# Antibody Fv variants against a crAss001_48 related protein

The target is a crAss001_48 related protein from Limosilactobacillus.

Target sequence: MIKENEPDYIKRMHEELDMLGLRIEKLKAFYNTRYMRRLPEFTCYLMKKQLKLMKAYQETLKLRIKYEESEVKEHEESTGE

Starting Fv, numbered sequentially along each chain: VH: QVQLVQSGAEVKKPGSSVKVSCKASGYDFDMESIHWVRQAPGQGLEWMGIIFPFLREAYYNQRFKGRVTITADESTSTAYMELSSLRSEDTAVYYCAREPVFGDDPHYWGQGTLVTVSS VL: DIVMTQTPLSLSVTPGQPASISCRSSQSLLDSDGDTYLHWYLQKPGQSPQLLIYKVSNRASGVPDRFSGSGSGTDFTLKISRVEAEDVGVYYCMQDVGLYLTFGQGTKLEIK

Predicted complex (target, then binder):
């Protein structure tokens, strides 16, 4: 969720995280359909690798957002803003 | 409600190309496949290919060998079928269709696009 | 490719009488999930094809119960218990077991 008074770059990171989350859930849902068995074996391999990488990016993006938000609050507290 | 709306009829000369669009609404375009099927006048249904928009991957009937290209644009929920090196035998109504993936949902077909190839 | 063969290719039926259409596939349409992926479509004059029966015997939403499907493996049948005027058109069987779809040749149903 976008926090009030966050810098624009942090808002964009939240938007990216939300979109990435939706893409991950869509990929996981597709895995449970019979279409996975209809695709070539190598395509299925690449899709599984893609999901793993997307989850890793998701975790990293979450940490980046937490770090950037904590830096903004630390700056505000030290300046009395 | 699910709708598939296709682009209008076209008249083409032999050797040219045609690109038919199929705009989907009423469902999650990314998660379901779109088939392309054609029907020459007075004849049966001929499958051309399928696209999985989520994967941006298409698979084709080998009878068309390199003449057909199927694509999808997720941002506009639109699938496209392009047929190149047109011949008079390619005169047909071209349909896009969403195959039911879940339960007893009706199979949804576009209204069809007549492509006429004549000199 | 899985070849789908329909018989008959043409049917002329008195209203109220039954009709039966056969579809035979060159390979089993049974998938490893236990379902058989054979479907029936009706194309009424001037319209797009409409799904009637999916996975052998399941009627699509809104399809009258006078339509029924049966069969297994490679042999399938569509039956209409009492043909009505609105049933005219061309009937197709279709398989989607694999990545490629194939259709039967079609069976044209007419009223006598």
């Amino acid at each position: 969720m976008i926090k009030e008074n966050e810098p624009d770059y942090i808002k964009r990171m939240h938007e990216e995280l939300d979109m990435l989350g939706l893409r991950i859930e869509k990929l996981k849902a597709f895995y449970n359909t019979r279409y996975m068995r209809r695709l070539p074996e190598f395509t299925c391999y690449l899709m599984k690798k893609q999901l793993k990488l997307m989850k890793a990016y998701q975790e990293t993006l979450k940490l980046r957002i937490k770090y950037e938000e904590s830096e903004v609050k630390e700056h505000e507290e030290s300046t009395g803003e | 409600q699910v709708q598939l709306v296709q682009s209008g009829a076209e008249v083409k000369k032999p050797g040219s190309s045609v690109k038919v669009s199929c705009k989907a609404s009423g469902y999650d375009f990314d998660m379901e496949s779109i088939h392309w099927v054609r029907q020459a006048p007075g004849q049966g249904l001929e499958w051309m290919g399928i696209i999985f928009p989520f994967l941006r991957e298409a698979y084709y009937n080998q009878r068309f060998k390199g003449r057909v290209t199927i694509t999808a644009d997720e941002s506009t929920s639109t699938a496209y079928m392009e047929l190149s090196s047109l011949r008079s035998e390619d005169t047909a109504v071209y349909y896009c269709a969403r195959e039911p993936v879940f339960g007893d949902d009706p199979h949804y077909w576009g209204q069809g696009t007549l492509v006429t190839v004549s000199s | 490719d899985i070849v789908m063969t329909q018989t008959p290719l043409s049917l002329s039926v008195t209203p109220g009488q039954p009709a039966s259409i056969s579809c035979r596939s060159s390979q089993s349409l049974l998938d490893s999930d236990g379902d058989t992926y054979l479907h029936w479509y009706l194309q009424k004059p001037g319209q797009s094809p409409q799904l009637l029966i999916y996975k052998v015997s399941n009627r699509a939403s809104g399809v009258p119960d006078r339509f029924s499907g049966s069969g297994s493996g490679t042999d399938f049948t569509l039956k209409i218990s009492r043909v009505e005027a609105e049933d005219v058109g061309v009937y197709y069987c279709m398989q989607d077991v694999g990545l490629y779809l194939t259709f039967g040749q079609g069976t044209k149903l007419e009223i006598k």

All structures and binding effects here are predicted from computer-generated interfaces rather than measured.

## Design 1: VH M31E

For VH M31E, predicted binding to the target is steady. Met31 in CDR-H1 rests against target Lys26, whereas glutamate only grazes it and forms no salt bridge despite its opposite charge. Elsewhere, VL gains contacts with target Arg34 and Tyr35 but loses a salt bridge to Arg37. The starting Fv remains the parent.

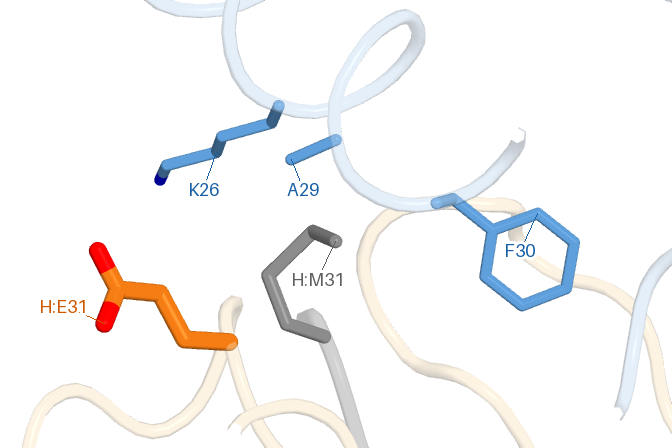
VH M31E near target Lys26, Ala29 and Phe30, with the old side chain gray, the new one orange and the target blue. Here and below, any dashes link polar atoms that lie close in one sampled model; the description keeps to bonds found in a majority of the models.

## Design 2: VH F54V

VH F54V appears to improve modelled binding. Phe54 in CDR-H2 lies against Arg23, Lys26 and Leu27 on a target helix. Valine keeps the Lys26 contact, meets Phe30 and makes a backbone hydrogen bond to Arg23. The smaller hydrophobic side chain may let the loop settle closer to the helix. This design becomes the parent.

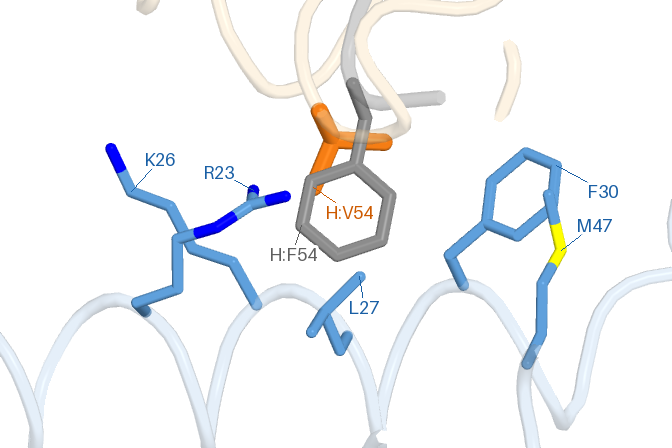
VH F54V beside target Arg23, Lys26, Leu27 and Phe30.

## Design 3: VH E57L, VH E99S and VL G98Q

Judged against the parent, the variant with VH E57L, VH E99S and VL G98Q has a far firmer predicted hold. In CDR-H2, Glu57 lies against target Met47, while leucine only brushes Thr43 and Met47. In CDR-H3, Ser99 gives up glutamate's salt bridge to target Arg34 and its hydrogen bond and packing with Tyr35. In CDR-L3, Gln98 packs against target Arg38, which glycine hardly reaches.

Packing also appears between VH Tyr59 and target Pro40, and between VL Leu99 and target Tyr35. These contacts do not readily explain so large a gain, and no single mutation can take the credit. All three carry forward.

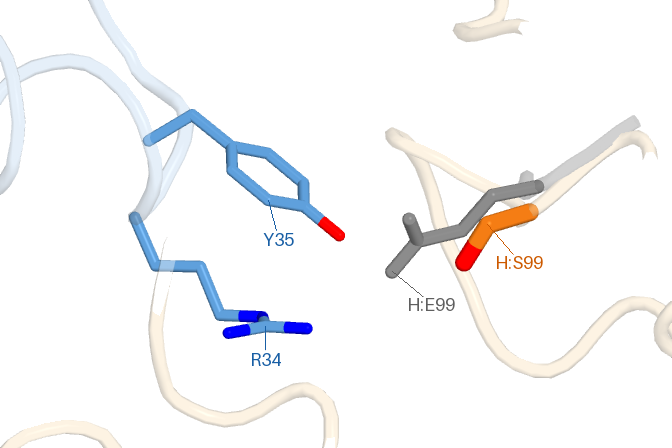
VH E99S with target Arg34 and Tyr35.

## Design 4: VH F52L, VH S99D and VL Q98G

With VH F52L, VH S99D and VL Q98G, predicted binding is lower. Leu52 in CDR-H2 touches target Phe30 and Tyr35, as phenylalanine does. VH Asp99 adds a hydrogen bond to target Tyr35 and a salt bridge to Arg38, while VL Gly98 trades packing on that arginine for a backbone hydrogen bond. The new polar contacts may not repay the loss of side-chain bulk, though the effects cannot be separated. The parent stays.

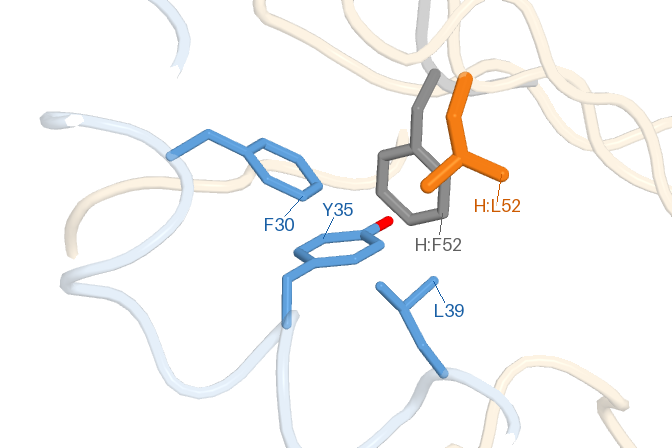
VH F52L among target Phe30, Tyr35 and Leu39.

## Design 5: VL Y37H

VL Y37H appears to have no effect on computed binding. Both rings at this CDR-L1 position lie against target Arg34 and hydrogen-bond to it, which probably explains the tolerance. Nearby, VL Asp31 shifts a salt bridge from target Arg37 to Arg34. The parent keeps tyrosine.

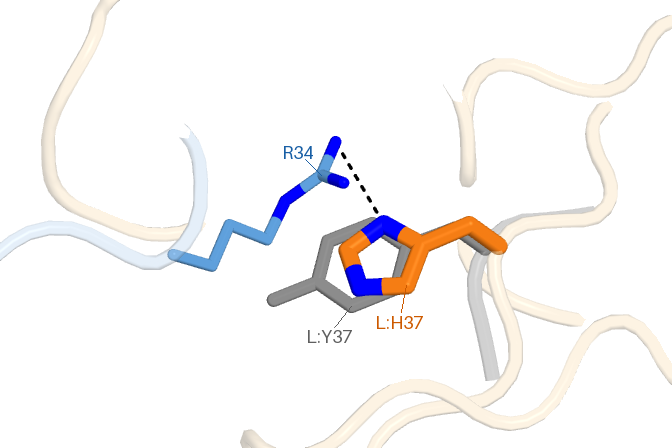
VL Y37H next to target Arg34.

## Design 6: VH F102L

Compared with the parent, VH F102L is predicted to hold the target more firmly. Phe102 in CDR-H3 touches target Ala29, Phe30 and Thr33. Leucine keeps only Ala29, but VH Met31 now reaches target Phe30, so removing the ring may help neighbouring side chains fit. This design becomes the parent.

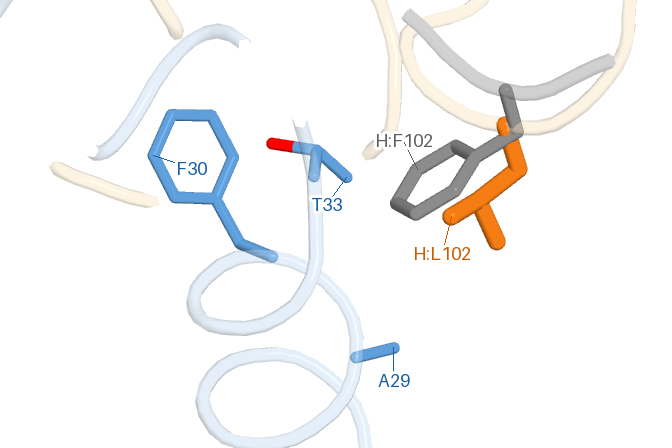
VH F102L near target Ala29, Phe30 and Thr33.

## Design 7: VH M31S

For VH M31S, modelled binding is lower. Methionine contacts target Lys26 and Phe30, whereas serine makes no lasting contact. Since glutamate is tolerated here in an earlier parent, side-chain length may matter more than hydrophobicity alone. Methionine stays.

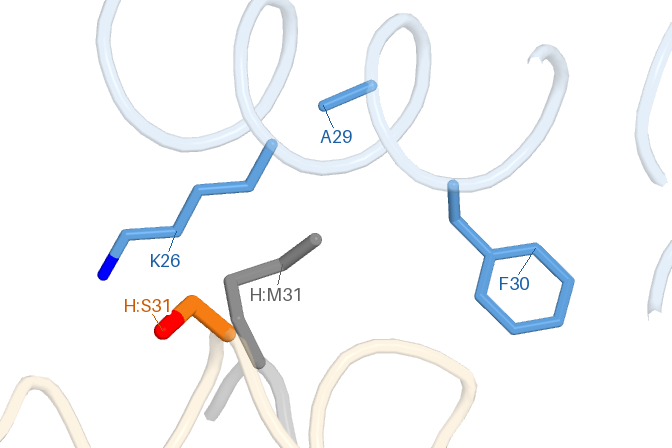
VH M31S with target Lys26, Ala29 and Phe30.

## Design 8: VL D31A

VL D31A appears to impair predicted binding severely. Asp31 in CDR-L1 forms salt bridges with target Arg37 and Arg38, and alanine has no stable contact with the target. No other contacts change, which points to this charge pairing as a major support of the interface. The mutation is dropped.

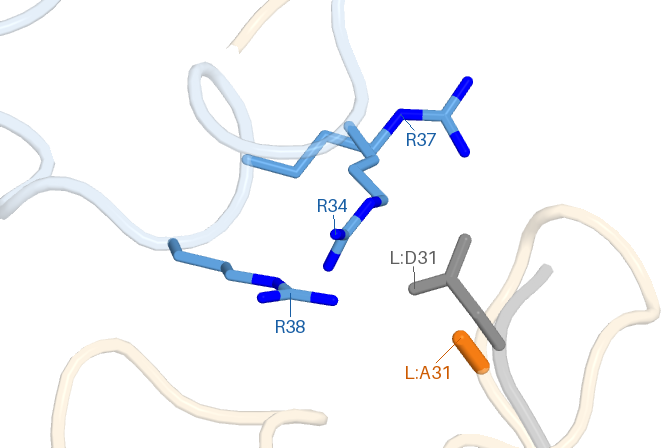
VL D31A facing target Arg34, Arg37 and Arg38.

## Design 9: VH L55W, VH L102F and VL D31N

Relative to the parent, the variant with VH L55W, VH L102F and VL D31N has a looser predicted hold. Trp55 in CDR-H2 keeps leucine's contacts with target Phe30 and Met47, adds Leu27, Tyr31 and Gln50, and hydrogen-bonds to the Leu27 backbone. VH Phe102 regains target Thr33 but reverses a favorable mutation. VL Asn31 replaces the salt bridges with a hydrogen bond to target Arg38.

Designs 6 and 8 suggest that the last two changes are costly, so tryptophan's own effect remains unknown. None carries forward.

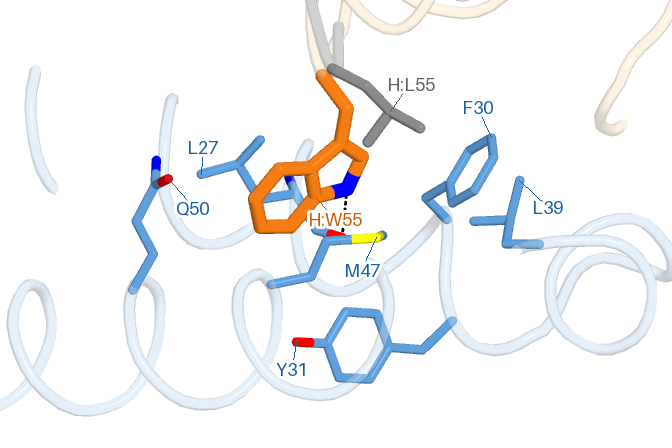
VH L55W among target Leu27, Phe30, Tyr31, Met47 and Gln50.

## Design 10: VH S33T

For VH S33T, computed binding is about the same. Ser33 in CDR-H1 skims target Tyr35, and threonine, with its extra methyl group, packs against it. VL Leu99 loses contact with the same ring, so the changes may cancel. The parent is unchanged.

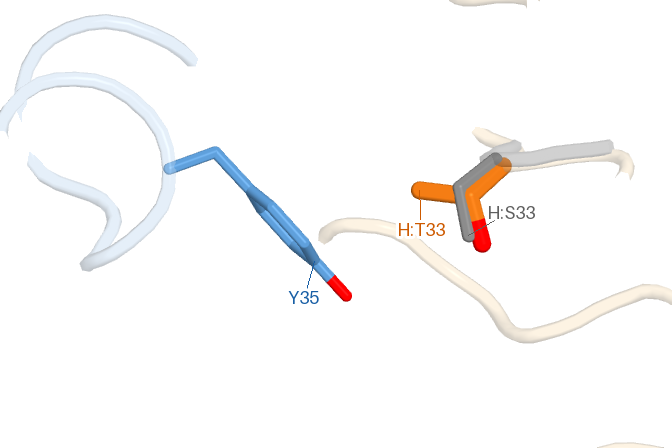
VH S33T beside target Tyr35.

## Design 11: VH F52K, VH L57S and VL Q98W

Together, VH F52K, VH L57S and VL Q98W appear to weaken predicted binding greatly. In the parent, VH Phe52 sits against target Phe30 and Tyr35, VH Leu57 brushes target Thr43 and Met47, and VL Gln98 lies on target Arg38. The variant cannot be placed reliably on the target, so its contacts are unknown. Burying lysine against an aromatic patch on a positive surface is one plausible cost. The parent stays.

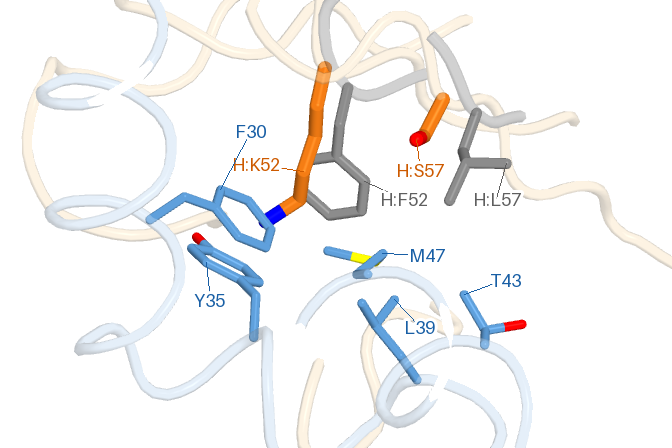
VH F52K and L57S laid onto the parent's pose, near target Phe30, Tyr35, Thr43 and Met47.

## Design 12: VH M31S, VH R56Y and VL Y37E

Judged against the parent, the combination of VH M31S, VH R56Y and VL Y37E has a far looser modelled grip. VH Ser31 again loses target Lys26 and Phe30. In CDR-H2, Tyr56 packs against target Arg23 and removes a like-charge pairing. VL Glu37 exchanges packing on target Arg34 for a salt bridge to Arg38.

Meanwhile, VL Asp31 loses its bridge to target Arg37, and VL Gln98 its packing on target Arg38. This disturbance may add to the cost of M31S, the only one of these mutations tested alone. None is kept.

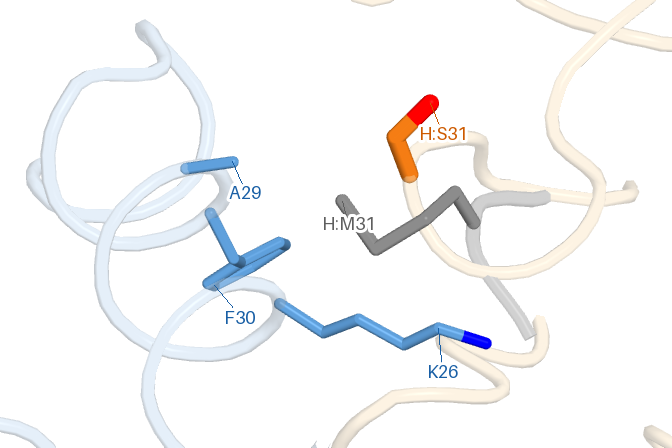
VH M31S near target Lys26, Ala29 and Phe30.

## Design 13: VL Q98E

For VL Q98E, predicted binding holds steady. Glutamate preserves glutamine's packing against target Arg38 and adds a salt bridge. That arginine already pairs with VL Asp31, so another acid may offer little. The parent keeps glutamine.

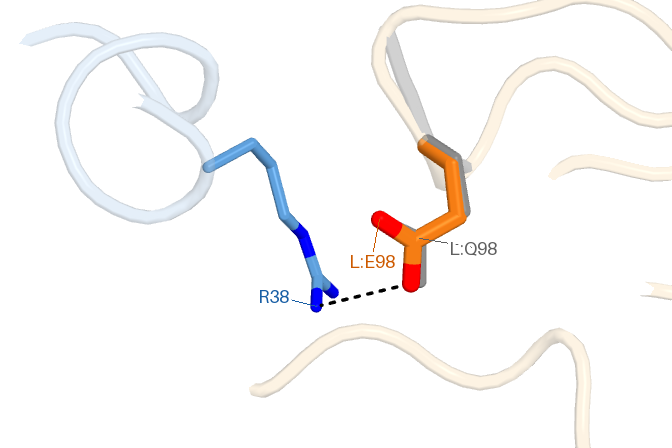
VL Q98E alongside target Arg38.

## Design 14: VH L55D

VH L55D appears to impair computed binding sharply. Leucine nestles against target Phe30 and Met47, while aspartate makes only glancing contacts with Arg23, Leu27, Tyr31 and Met47. VH Met31 and VH Val101 also lose target Phe30. A short, charged side chain probably disrupts this hydrophobic cluster. Leucine stays.

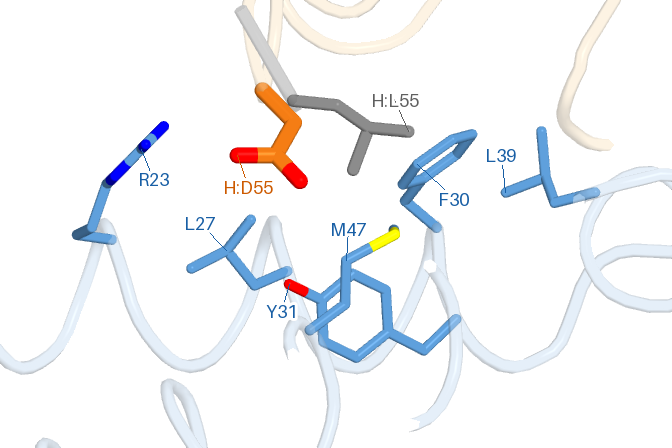
VH L55D among target Arg23, Leu27, Phe30, Tyr31 and Met47.

## Design 15: VL Y37F

Against the parent, the predicted hold of VL Y37F is neither firmer nor looser. Phenylalanine rests on target Arg34 as tyrosine does, and VL Asp33 gains a salt bridge to target Arg37. Together with the histidine variant, this suggests that a ring suffices without the hydroxyl. The mutation is not kept.

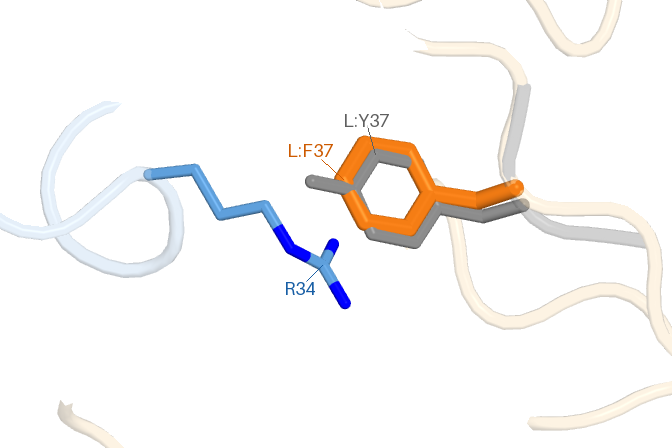
VL Y37F against target Arg34.

## Design 16: VH L57I

For VH L57I, expected binding is essentially unchanged. Leucine lightly touches target Thr43 and Met47, and isoleucine grazes only Thr43. With so little contact, the branching of the side chain probably matters little. The parent stays.

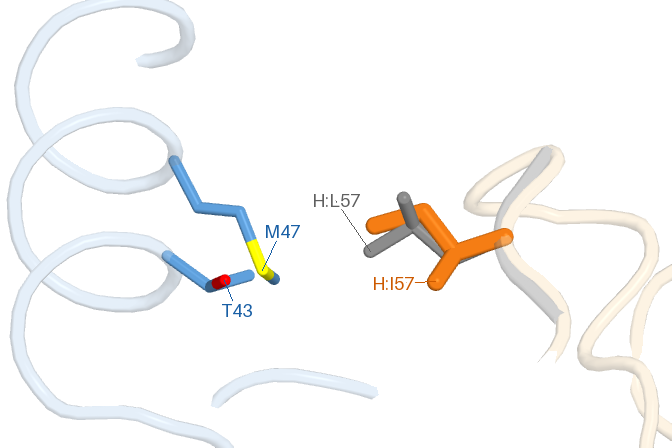
VH L57I near target Thr43 and Met47.

## The best design

Design 6 ranks best, with predicted binding far better than the start and moderate confidence in its modelled interface. It carries VH F54V, E57L, E99S and F102L, plus VL G98Q.

Final sequence: VH: QVQLVQSGAEVKKPGSSVKVSCKASGYDFDMESIHWVRQAPGQGLEWMGIIFPVLRLAYYNQRFKGRVTITADESTSTAYMELSSLRSEDTAVYYCARSPVLGDDPHYWGQGTLVTVSS VL: DIVMTQTPLSLSVTPGQPASISCRSSQSLLDSDGDTYLHWYLQKPGQSPQLLIYKVSNRASGVPDRFSGSGSGTDFTLKISRVEAEDVGVYYCMQDVQLYLTFGQGTKLEIK

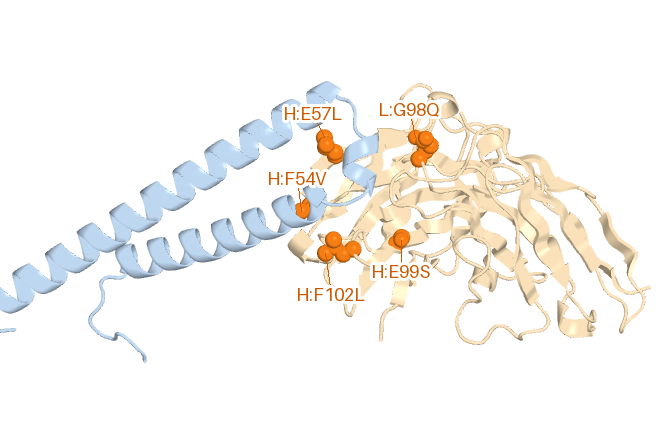
The final complex, with the target pale blue, the binder pale orange and side chains that differ from the start as orange spheres.

## What this target wants from a binder

The predictions favor hydrophobic packing around target Phe30, Tyr35 and Met47, supplied by VH Met31, Phe52, Val54, Leu55 and Val101. Bulk has limits: valine at VH 54 and leucine at VH 102 both outrank phenylalanine.

The target's basic residues pair with acids. VL Asp31, bridging target Arg37 and Arg38, has the clearest support. VL Asp96 pairs with target Arg34, and VH Asp28 and Asp30 with target Lys26, though these are untested. Tyrosine, histidine or phenylalanine suits VL 37, and glutamine or glutamate suits VL 98.

The predictions argue against aspartate at VH 55, serine at VH 31 and removing the charge at VL 31. Replacing VH Phe52 is also suspect, though tried only in combinations. An added salt bridge is no guarantee of better predicted binding, especially when packing is lost along with it.